The target is a DUF1330 domain-containing protein from Rhodobacterales, or possibly one domain of it: MAVTVLALTTLHPGGDAALQTYLDVVGPLMESAGARLVSRHAVARVLAGDGPARYVSLVSYPSEAAVREVFESPAYLALSSVKAAAFSHYEVSLLDRMV

Starting binder, a nanobody (VHH), numbered sequentially along the chain: QVQLQESGGGLVQAGGSLRLSCAASGSISGFALIDWDRQAPGKQRELVATITKDGRTNYADSVKGRFTISRDNAKNTVYLQMNSLKPEDTAVYYCNALKILSPWRFQVYWGQGTQVTVSS

All structures and binding effects described here are computed predictions, and none is an experimental measurement.

## Mutant 1: V108W

For the V108W mutant, the predicted verdict is strongly detrimental. In the starting design, V108 of the binder's CDR3 loop rests against target L11 and makes a backbone hydrogen bond to target D16. Tryptophan keeps the L11 contact and reaches target L19, but the D16 bond disappears, as does a backbone bond from binder F106 to target Q20. The large ring probably pushes this stretch of loop away from the target's helix.

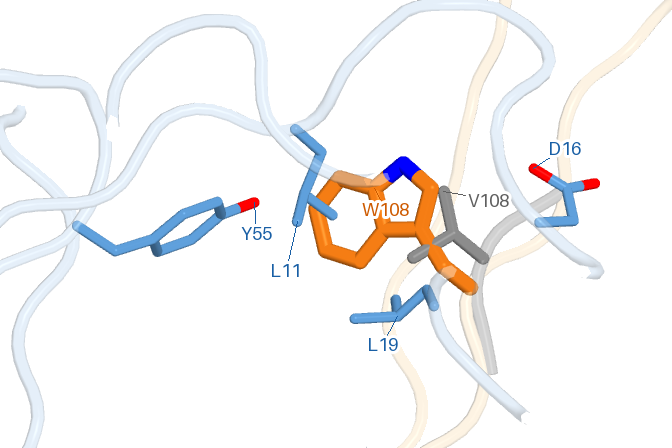
V108W beside target L11, D16, L19 and Y55, with the old side chain in gray, the new one in orange and target residues in blue. Only one of the repeated predictions is pictured each time, with dashes for its possible hydrogen bonds; the text counts only contacts that most of the models share.

## Mutant 2: V108T

With V108T in place, binding is expected to increase relative to the starting design. Threonine has nearly the shape of valine, with a hydroxyl in place of one methyl group. It gives up some packing against target L11, but keeps the backbone bond to target D16 and adds a side-chain hydrogen bond to the same residue. That added bond, made without added bulk, is the likely benefit. This mutant becomes the best design so far.

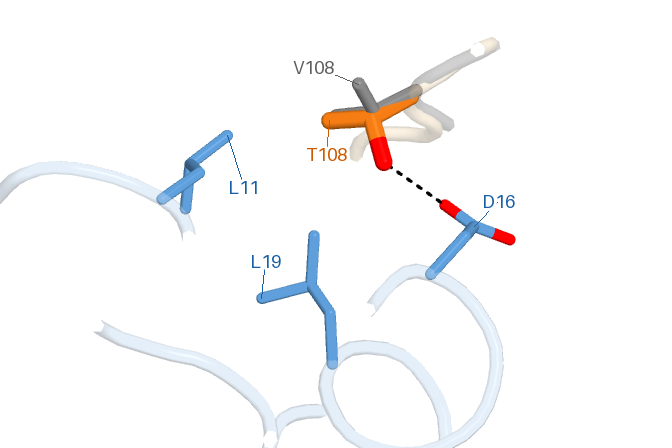
V108T with target L11, D16 and L19.

## Mutant 3: L98G

The replacement is L98G, and the predicted hold on the target is much looser. Binder L98, near the start of CDR3, lies against the ring of target Y55. With glycine there, the complex cannot be modelled reliably, so the new contacts are unknown. Removing the side chain may both empty a hydrophobic contact and make the base of the loop too flexible.

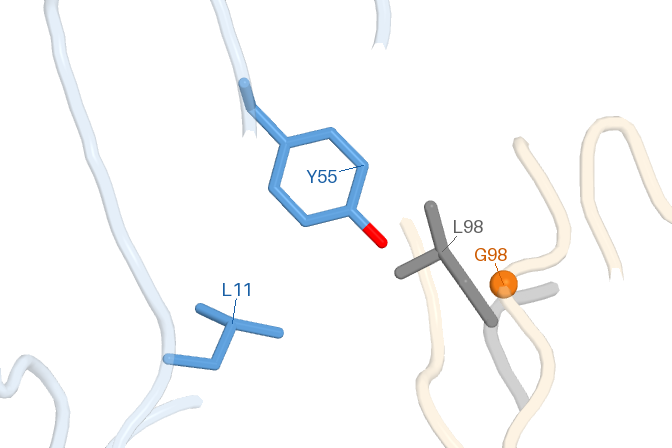
L98G with target L11 and Y55.

## Mutant 4: D35G

Versus the best design so far, the D35G mutant is predicted to be the weaker binder. D35, in the binder's CDR1, forms a salt bridge with target R54, whereas glycine makes no lasting contact. Binder D37 takes over the bridge, but binder T50 loses its hydrogen bond to R54, and binder L33 and W110 slip off target Y55 and H12, respectively. Since R54 still has an acidic partner, the cost may come from the gap left by the missing side chain.

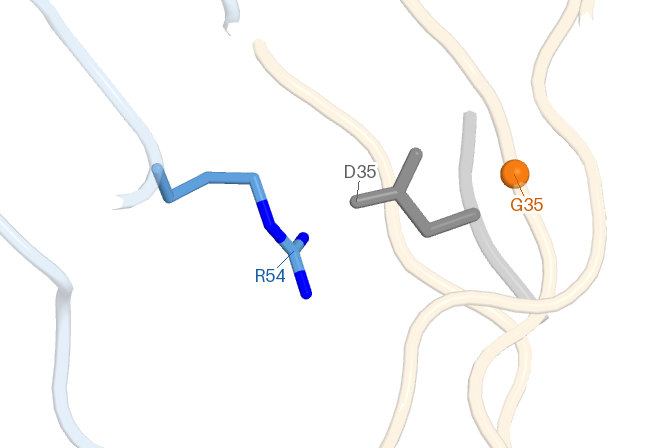
D35G with target R54.

## Mutant 5: T108Y

Built into the best design so far, T108Y loosens modelled binding. Tyrosine leans on target L11 but makes neither of threonine's hydrogen bonds to target D16, and binder W110 loses its contacts with target H12 and G14. As with tryptophan, an aromatic ring seems too large to let the backbone settle beside D16.

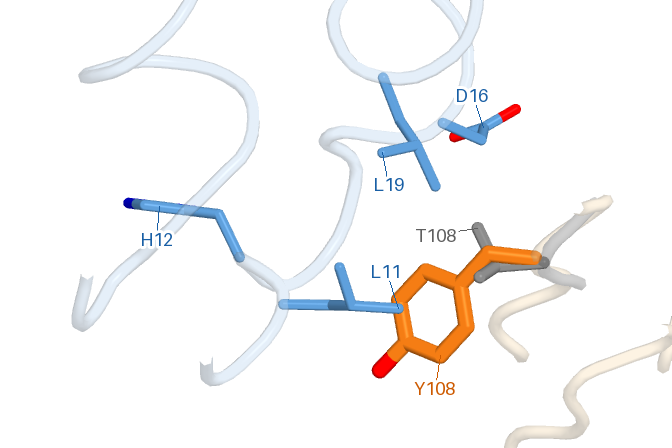
T108Y with target L11, H12, D16 and L19.

## Mutant 6: P103T/Q107H

The computed verdict on P103T/Q107H, both in CDR3, is beneficial. Threonine at 103 does what proline did, touching target L37 and bonding through its backbone to target R40. Binder Q107 only brushes target D16 and Q20, while histidine, whose ring can both donate and accept hydrogen bonds, bonds to both and lies against Q20. The contacts point toward H107, but neither replacement is tested alone, so the credit belongs to the pair. Both are carried forward.

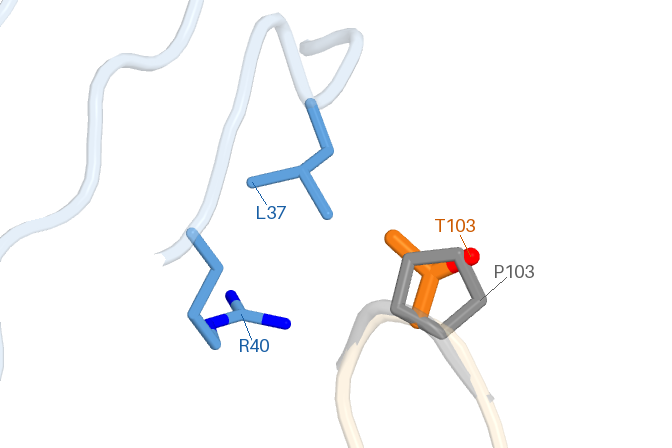
P103T with target L37 and R40.

## Mutant 7: R105E

Once R105E is introduced, binding is expected to fall below that of the best design so far. R105, in the binder's CDR3, engages one face of a target helix, with a hydrogen bond to Q20, packing against L23 and a salt bridge to D24. Glutamate retains only a glancing contact with L23. It also brings a negative charge near D24, which probably adds repulsion to the loss of the bonds.

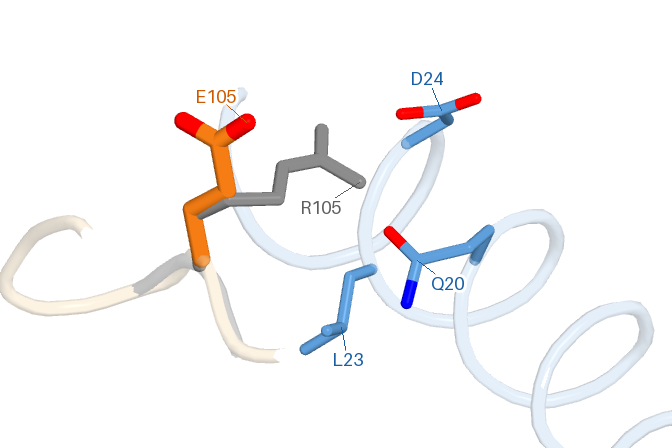
R105E with target Q20, L23 and D24.

## Mutant 8: Y59F/R105K

The replacements are Y59F/R105K, and the predicted hold is neither tighter nor looser. Binder Y59, in CDR2, only grazes target R45, and phenylalanine has no consistent contact. Lysine at 105 keeps the bond to target Q20 and the bridge to target D24, though not the packing on L23. Binder L33 also eases away from target A42 and Y55. Preserving the polar contacts at 105 appears to be enough, and neither replacement is kept.

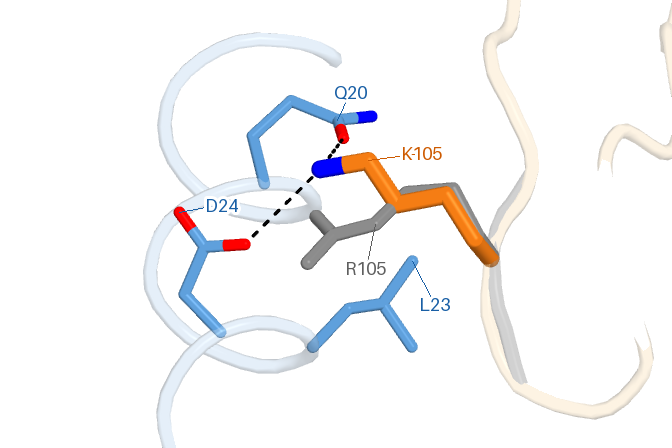
R105K with target Q20, L23 and D24.

## Mutant 9: R105L/T108S

Compared with the best design so far, R105L/T108S is predicted to bind more weakly. Leucine at 105 still meets target L23 but cannot bond to Q20 or pair with D24. Serine at 108 has a hydroxyl, yet it only skims target L11, D16 and L19, losing both of threonine's bonds to D16. Threonine's methyl group may help hold that residue in position. Both sites lose polar contacts, and their shares of the cost cannot be separated.

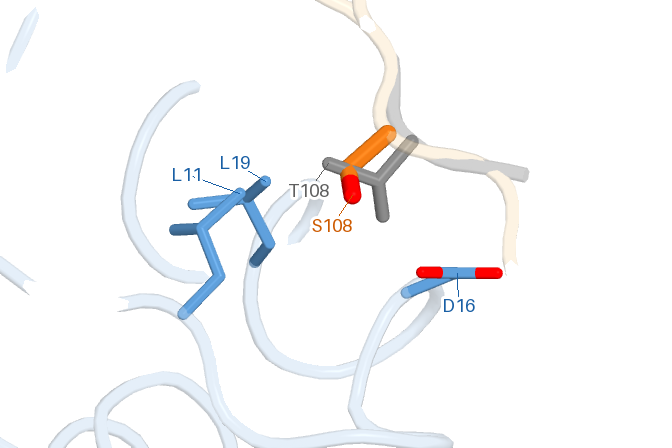
T108S with target L11, D16 and L19.

## Mutant 10: L33F

Added to the best design so far, L33F weakens predicted binding. Binder L33, in CDR1, sits against target A42 and Y55, and phenylalanine keeps only the A42 contact. Over in CDR3, binder F106 moves from target R40 toward L19. A rigid ring may fit this spot less comfortably than a branched aliphatic chain and disturb the interface beyond it.

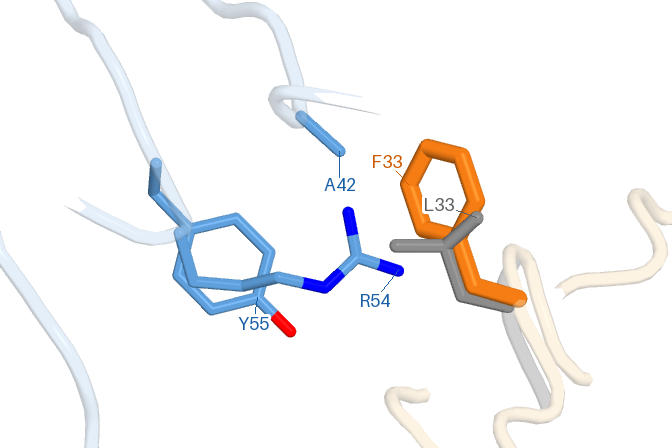
L33F with target A42, R54 and Y55.

## Mutant 11: T52Y

For T52Y, the prediction comes out beneficial. T52, in the binder's CDR2, has no lasting contact with the target, and tyrosine only just reaches target A42. Nearby, binder N58 gains a hydrogen bond to the backbone of target A44, while binder L33 loosens its contacts with A42 and Y55. The gain may be indirect, through a small adjustment of CDR2, since the tyrosine's own contact hardly explains it. This mutant is now the best design so far.

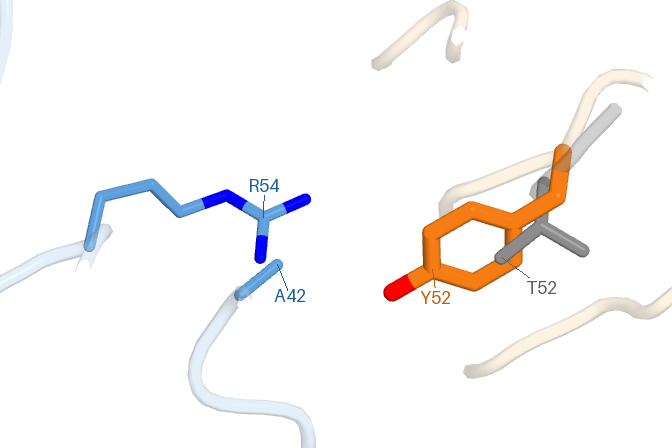
T52Y with target A42 and R54.

## Mutant 12: R105K

With R105K on its own, binding is expected to stay level with the best design so far. Lysine reproduces arginine's hydrogen bond to target Q20 and its salt bridge to target D24. The site appears to need a long, positively charged side chain, and either residue provides one. Arginine stays.

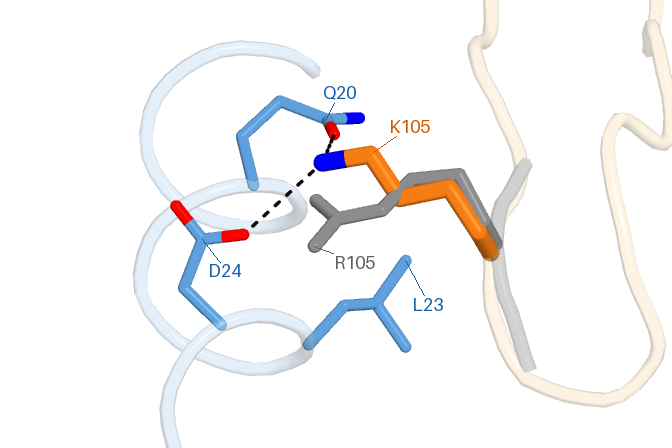
R105K with target Q20, L23 and D24.

## Mutant 13: L33I

The replacement is L33I, and the modelled hold is essentially unchanged. At this stage binder L33 makes only light contact with target A42, R54 and Y55. Isoleucine settles more closely against Y55 with no evident benefit. An aliphatic side chain of the same size seems to be accommodated easily, and leucine is retained.

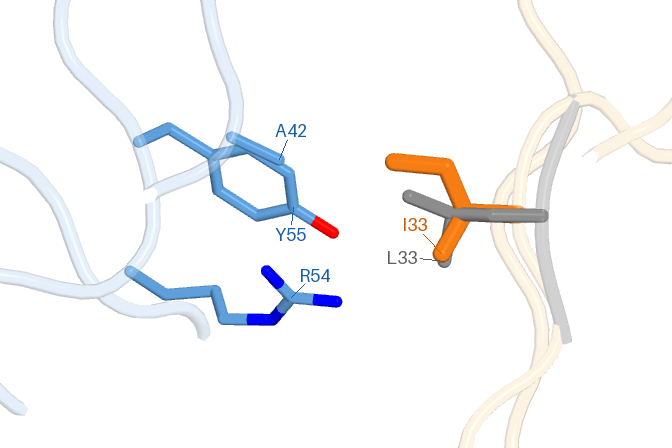
L33I with target A42, R54 and Y55.

## Mutant 14: D35Q/F106I

Set against the best design so far, D35Q/F106I is predicted to bind about equally well. Glutamine at 35 only brushes target R54 and Y55. As in the glycine mutant, binder D37 picks up the bridge to R54 and binder T50 loses its bond. Isoleucine at 106 keeps the backbone bond to target Q20 but not phenylalanine's packing on L23 and R40. Binder W104 gains contact with target G27, while T108 leaves target L11. The gains may offset the losses, and the mutant is not adopted.

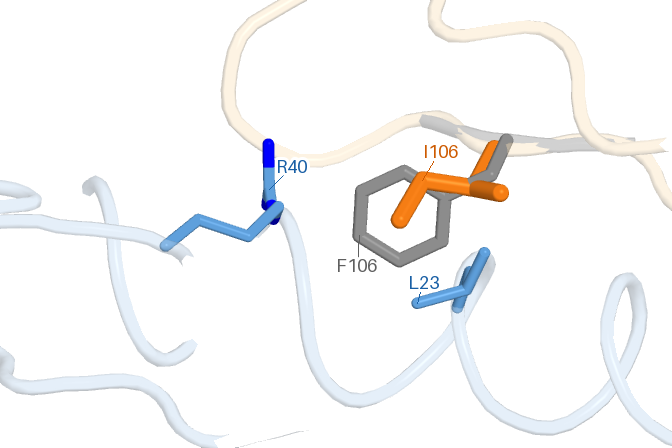
F106I with target L23 and R40.

## Mutant 15: D35W

Placed in the best design so far, D35W preserves predicted binding. Tryptophan gives up the salt bridge and lies loosely by target R54 and Y55. Binder N58, L98 and T108 lose their respective links to the target's A44 backbone, Y55 and L11, while binder D61 gains packing against target R45. These contacts do not explain the level result. It does suggest that the charge at 35 is dispensable if a side chain fills the space.

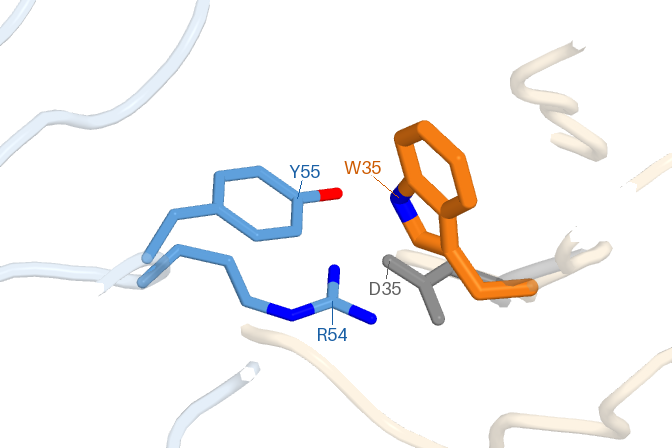
D35W with target R54 and Y55.

## Mutant 16: L33Y

The computed verdict on L33Y is severely detrimental. Where binder L33 only skims target A42, R54 and Y55, tyrosine both packs against Y55 and hydrogen bonds to it. The new contacts look favorable and do not account for the loss. Together with the phenylalanine mutant, the result suggests that an aromatic ring here carries a steric cost that an extra bond cannot repay.

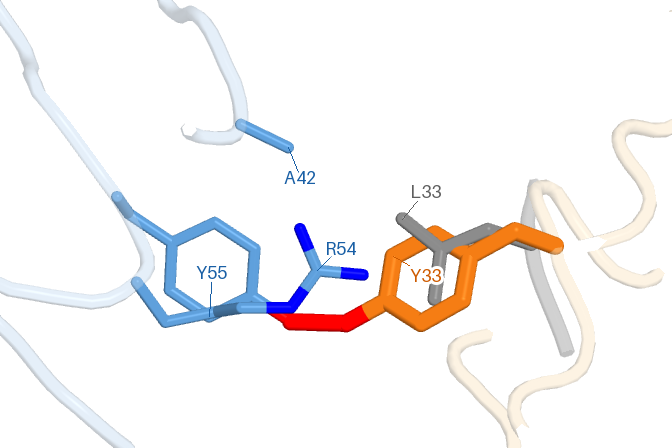
L33Y with target A42, R54 and Y55.

## Mutant 17: D35Y/L98I

Once D35Y/L98I is introduced, binding is expected to match that of the best design so far. Tyrosine at 35 trades the salt bridge for slight contact with target R54 and Y55, and isoleucine at 98 rests on Y55 as leucine does. Binder T50 loses its bond to R54, and T108 its contact with target L11. The result fits a tolerant position 35 and a position 98 served by either branched hydrophobic residue. Neither replacement is carried forward.

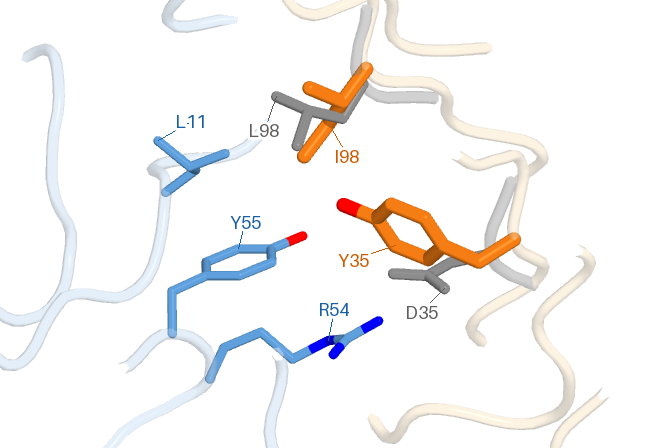
L98I and D35Y with target L11, R54 and Y55.

## Mutant 18: L33D/N58I

The replacements are L33D/N58I, and the predicted hold is far looser. Aspartate at 33 gains a salt bridge to target R54 and a hydrogen bond to Y55. Isoleucine at 58 loses asparagine's bond to the target's A44 backbone and only grazes V43 and A44.

The whole binder shifts. Its R45, Y52 and W104 gain contacts with target G14, A42 and G27, respectively, but D61 loses its bridge to target R45 and L98 leaves target Y55. The new polar bonds seem to come at the expense of the overall fit, though neither replacement can be blamed alone.

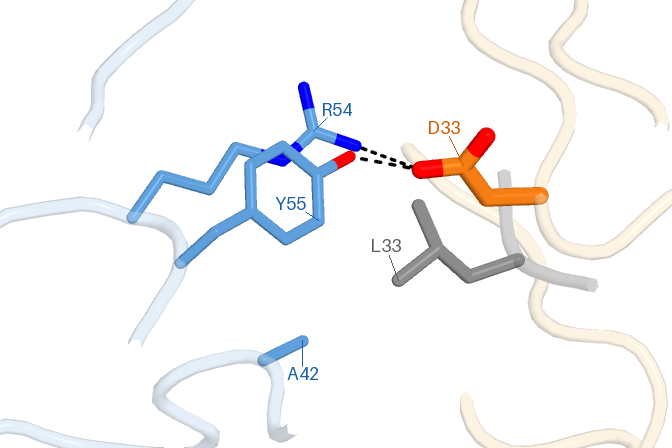
L33D with target A42, R54 and Y55.

## Mutant 19: L33F/F106R

Versus the best design so far, L33F/F106R is predicted to be much the weaker binder. Phenylalanine at 33 lies against target Y55. Arginine at 106 keeps the backbone bond to target Q20, but loses the packing on L23 and R40 and brings its positive charge close to that of R40. Binder T108 trades its side-chain bond to target D16 for simple contact, and W110 leaves target L11. L33F was already unfavorable alone in an earlier design, and charge repulsion at 106 plausibly deepens the loss.

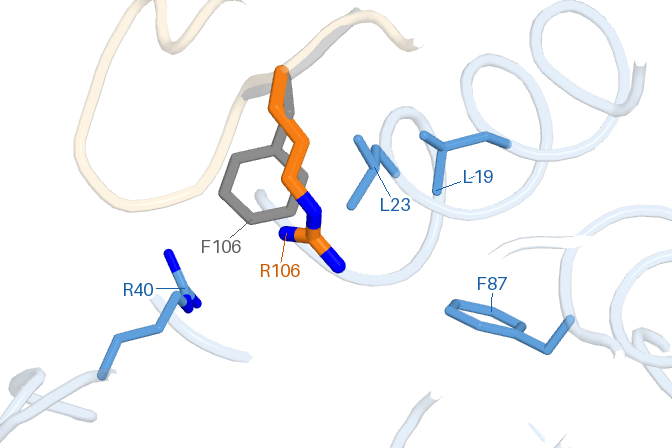
F106R with target L19, L23, R40 and F87.

## What the target wants

The best design overall is mutant 11, which carries T52Y/P103T/Q107H/V108T and is predicted to bind far better than the starting design: QVQLQESGGGLVQAGGSLRLSCAASGSISGFALIDWDRQAPGKQRELVATIYKDGRTNYADSVKGRFTISRDNAKNTVYLQMNSLKPEDTAVYYCNALKILSTWRFHTYWGQGTQVTVSS

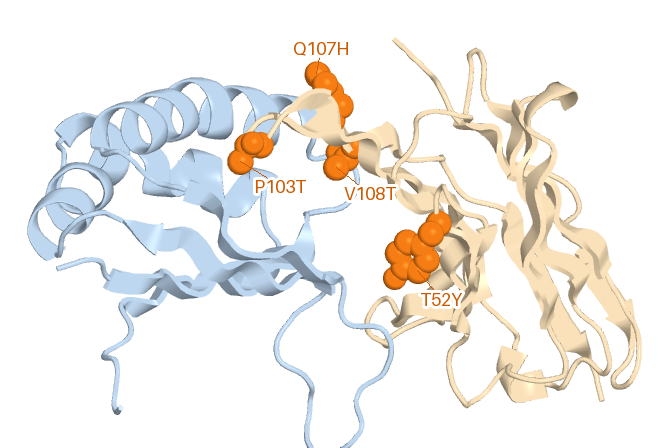
The final complex, with the target in pale blue, the binder in pale orange and the side chains that differ from the start as orange spheres.

CDR3 carries much of the confidently modelled interface. Along the target helix bearing D16, Q20 and D24, the predictions favor matched polar partners: arginine or lysine at binder position 105, a small, branched threonine at 108, and histidine at 107, adopted together with T103. Hydrophobic contacts flank these bonds. Binder F106 meets target L23 and R40, and L98 meets target Y55. Isoleucine is tolerated at either position in the pairs tried. Binder W104 lies against target M30, E31, A35, R36, L37 and V59, and W110 against target L11 to G14, although neither tryptophan is tested by replacement.

Around target A42, A44, R54 and Y55, the predictions favor leucine or isoleucine at binder position 33 and tyrosine at 52, with N58 bonding to the A44 backbone. Binder D35 and T50 engage R54, but position 35 also accepts large neutral side chains. Further along, binder D61 pairs with target R45.

The predictions argue against aromatic rings at 33 and 108, glycine at 35 and 98, a negative charge facing target D24, and probably a positive charge facing target R40. They favor new hydrogen bonds that fit the existing arrangement, since extra contacts made with too much bulk, or with a shift of the whole binder, can accompany much weaker computed binding.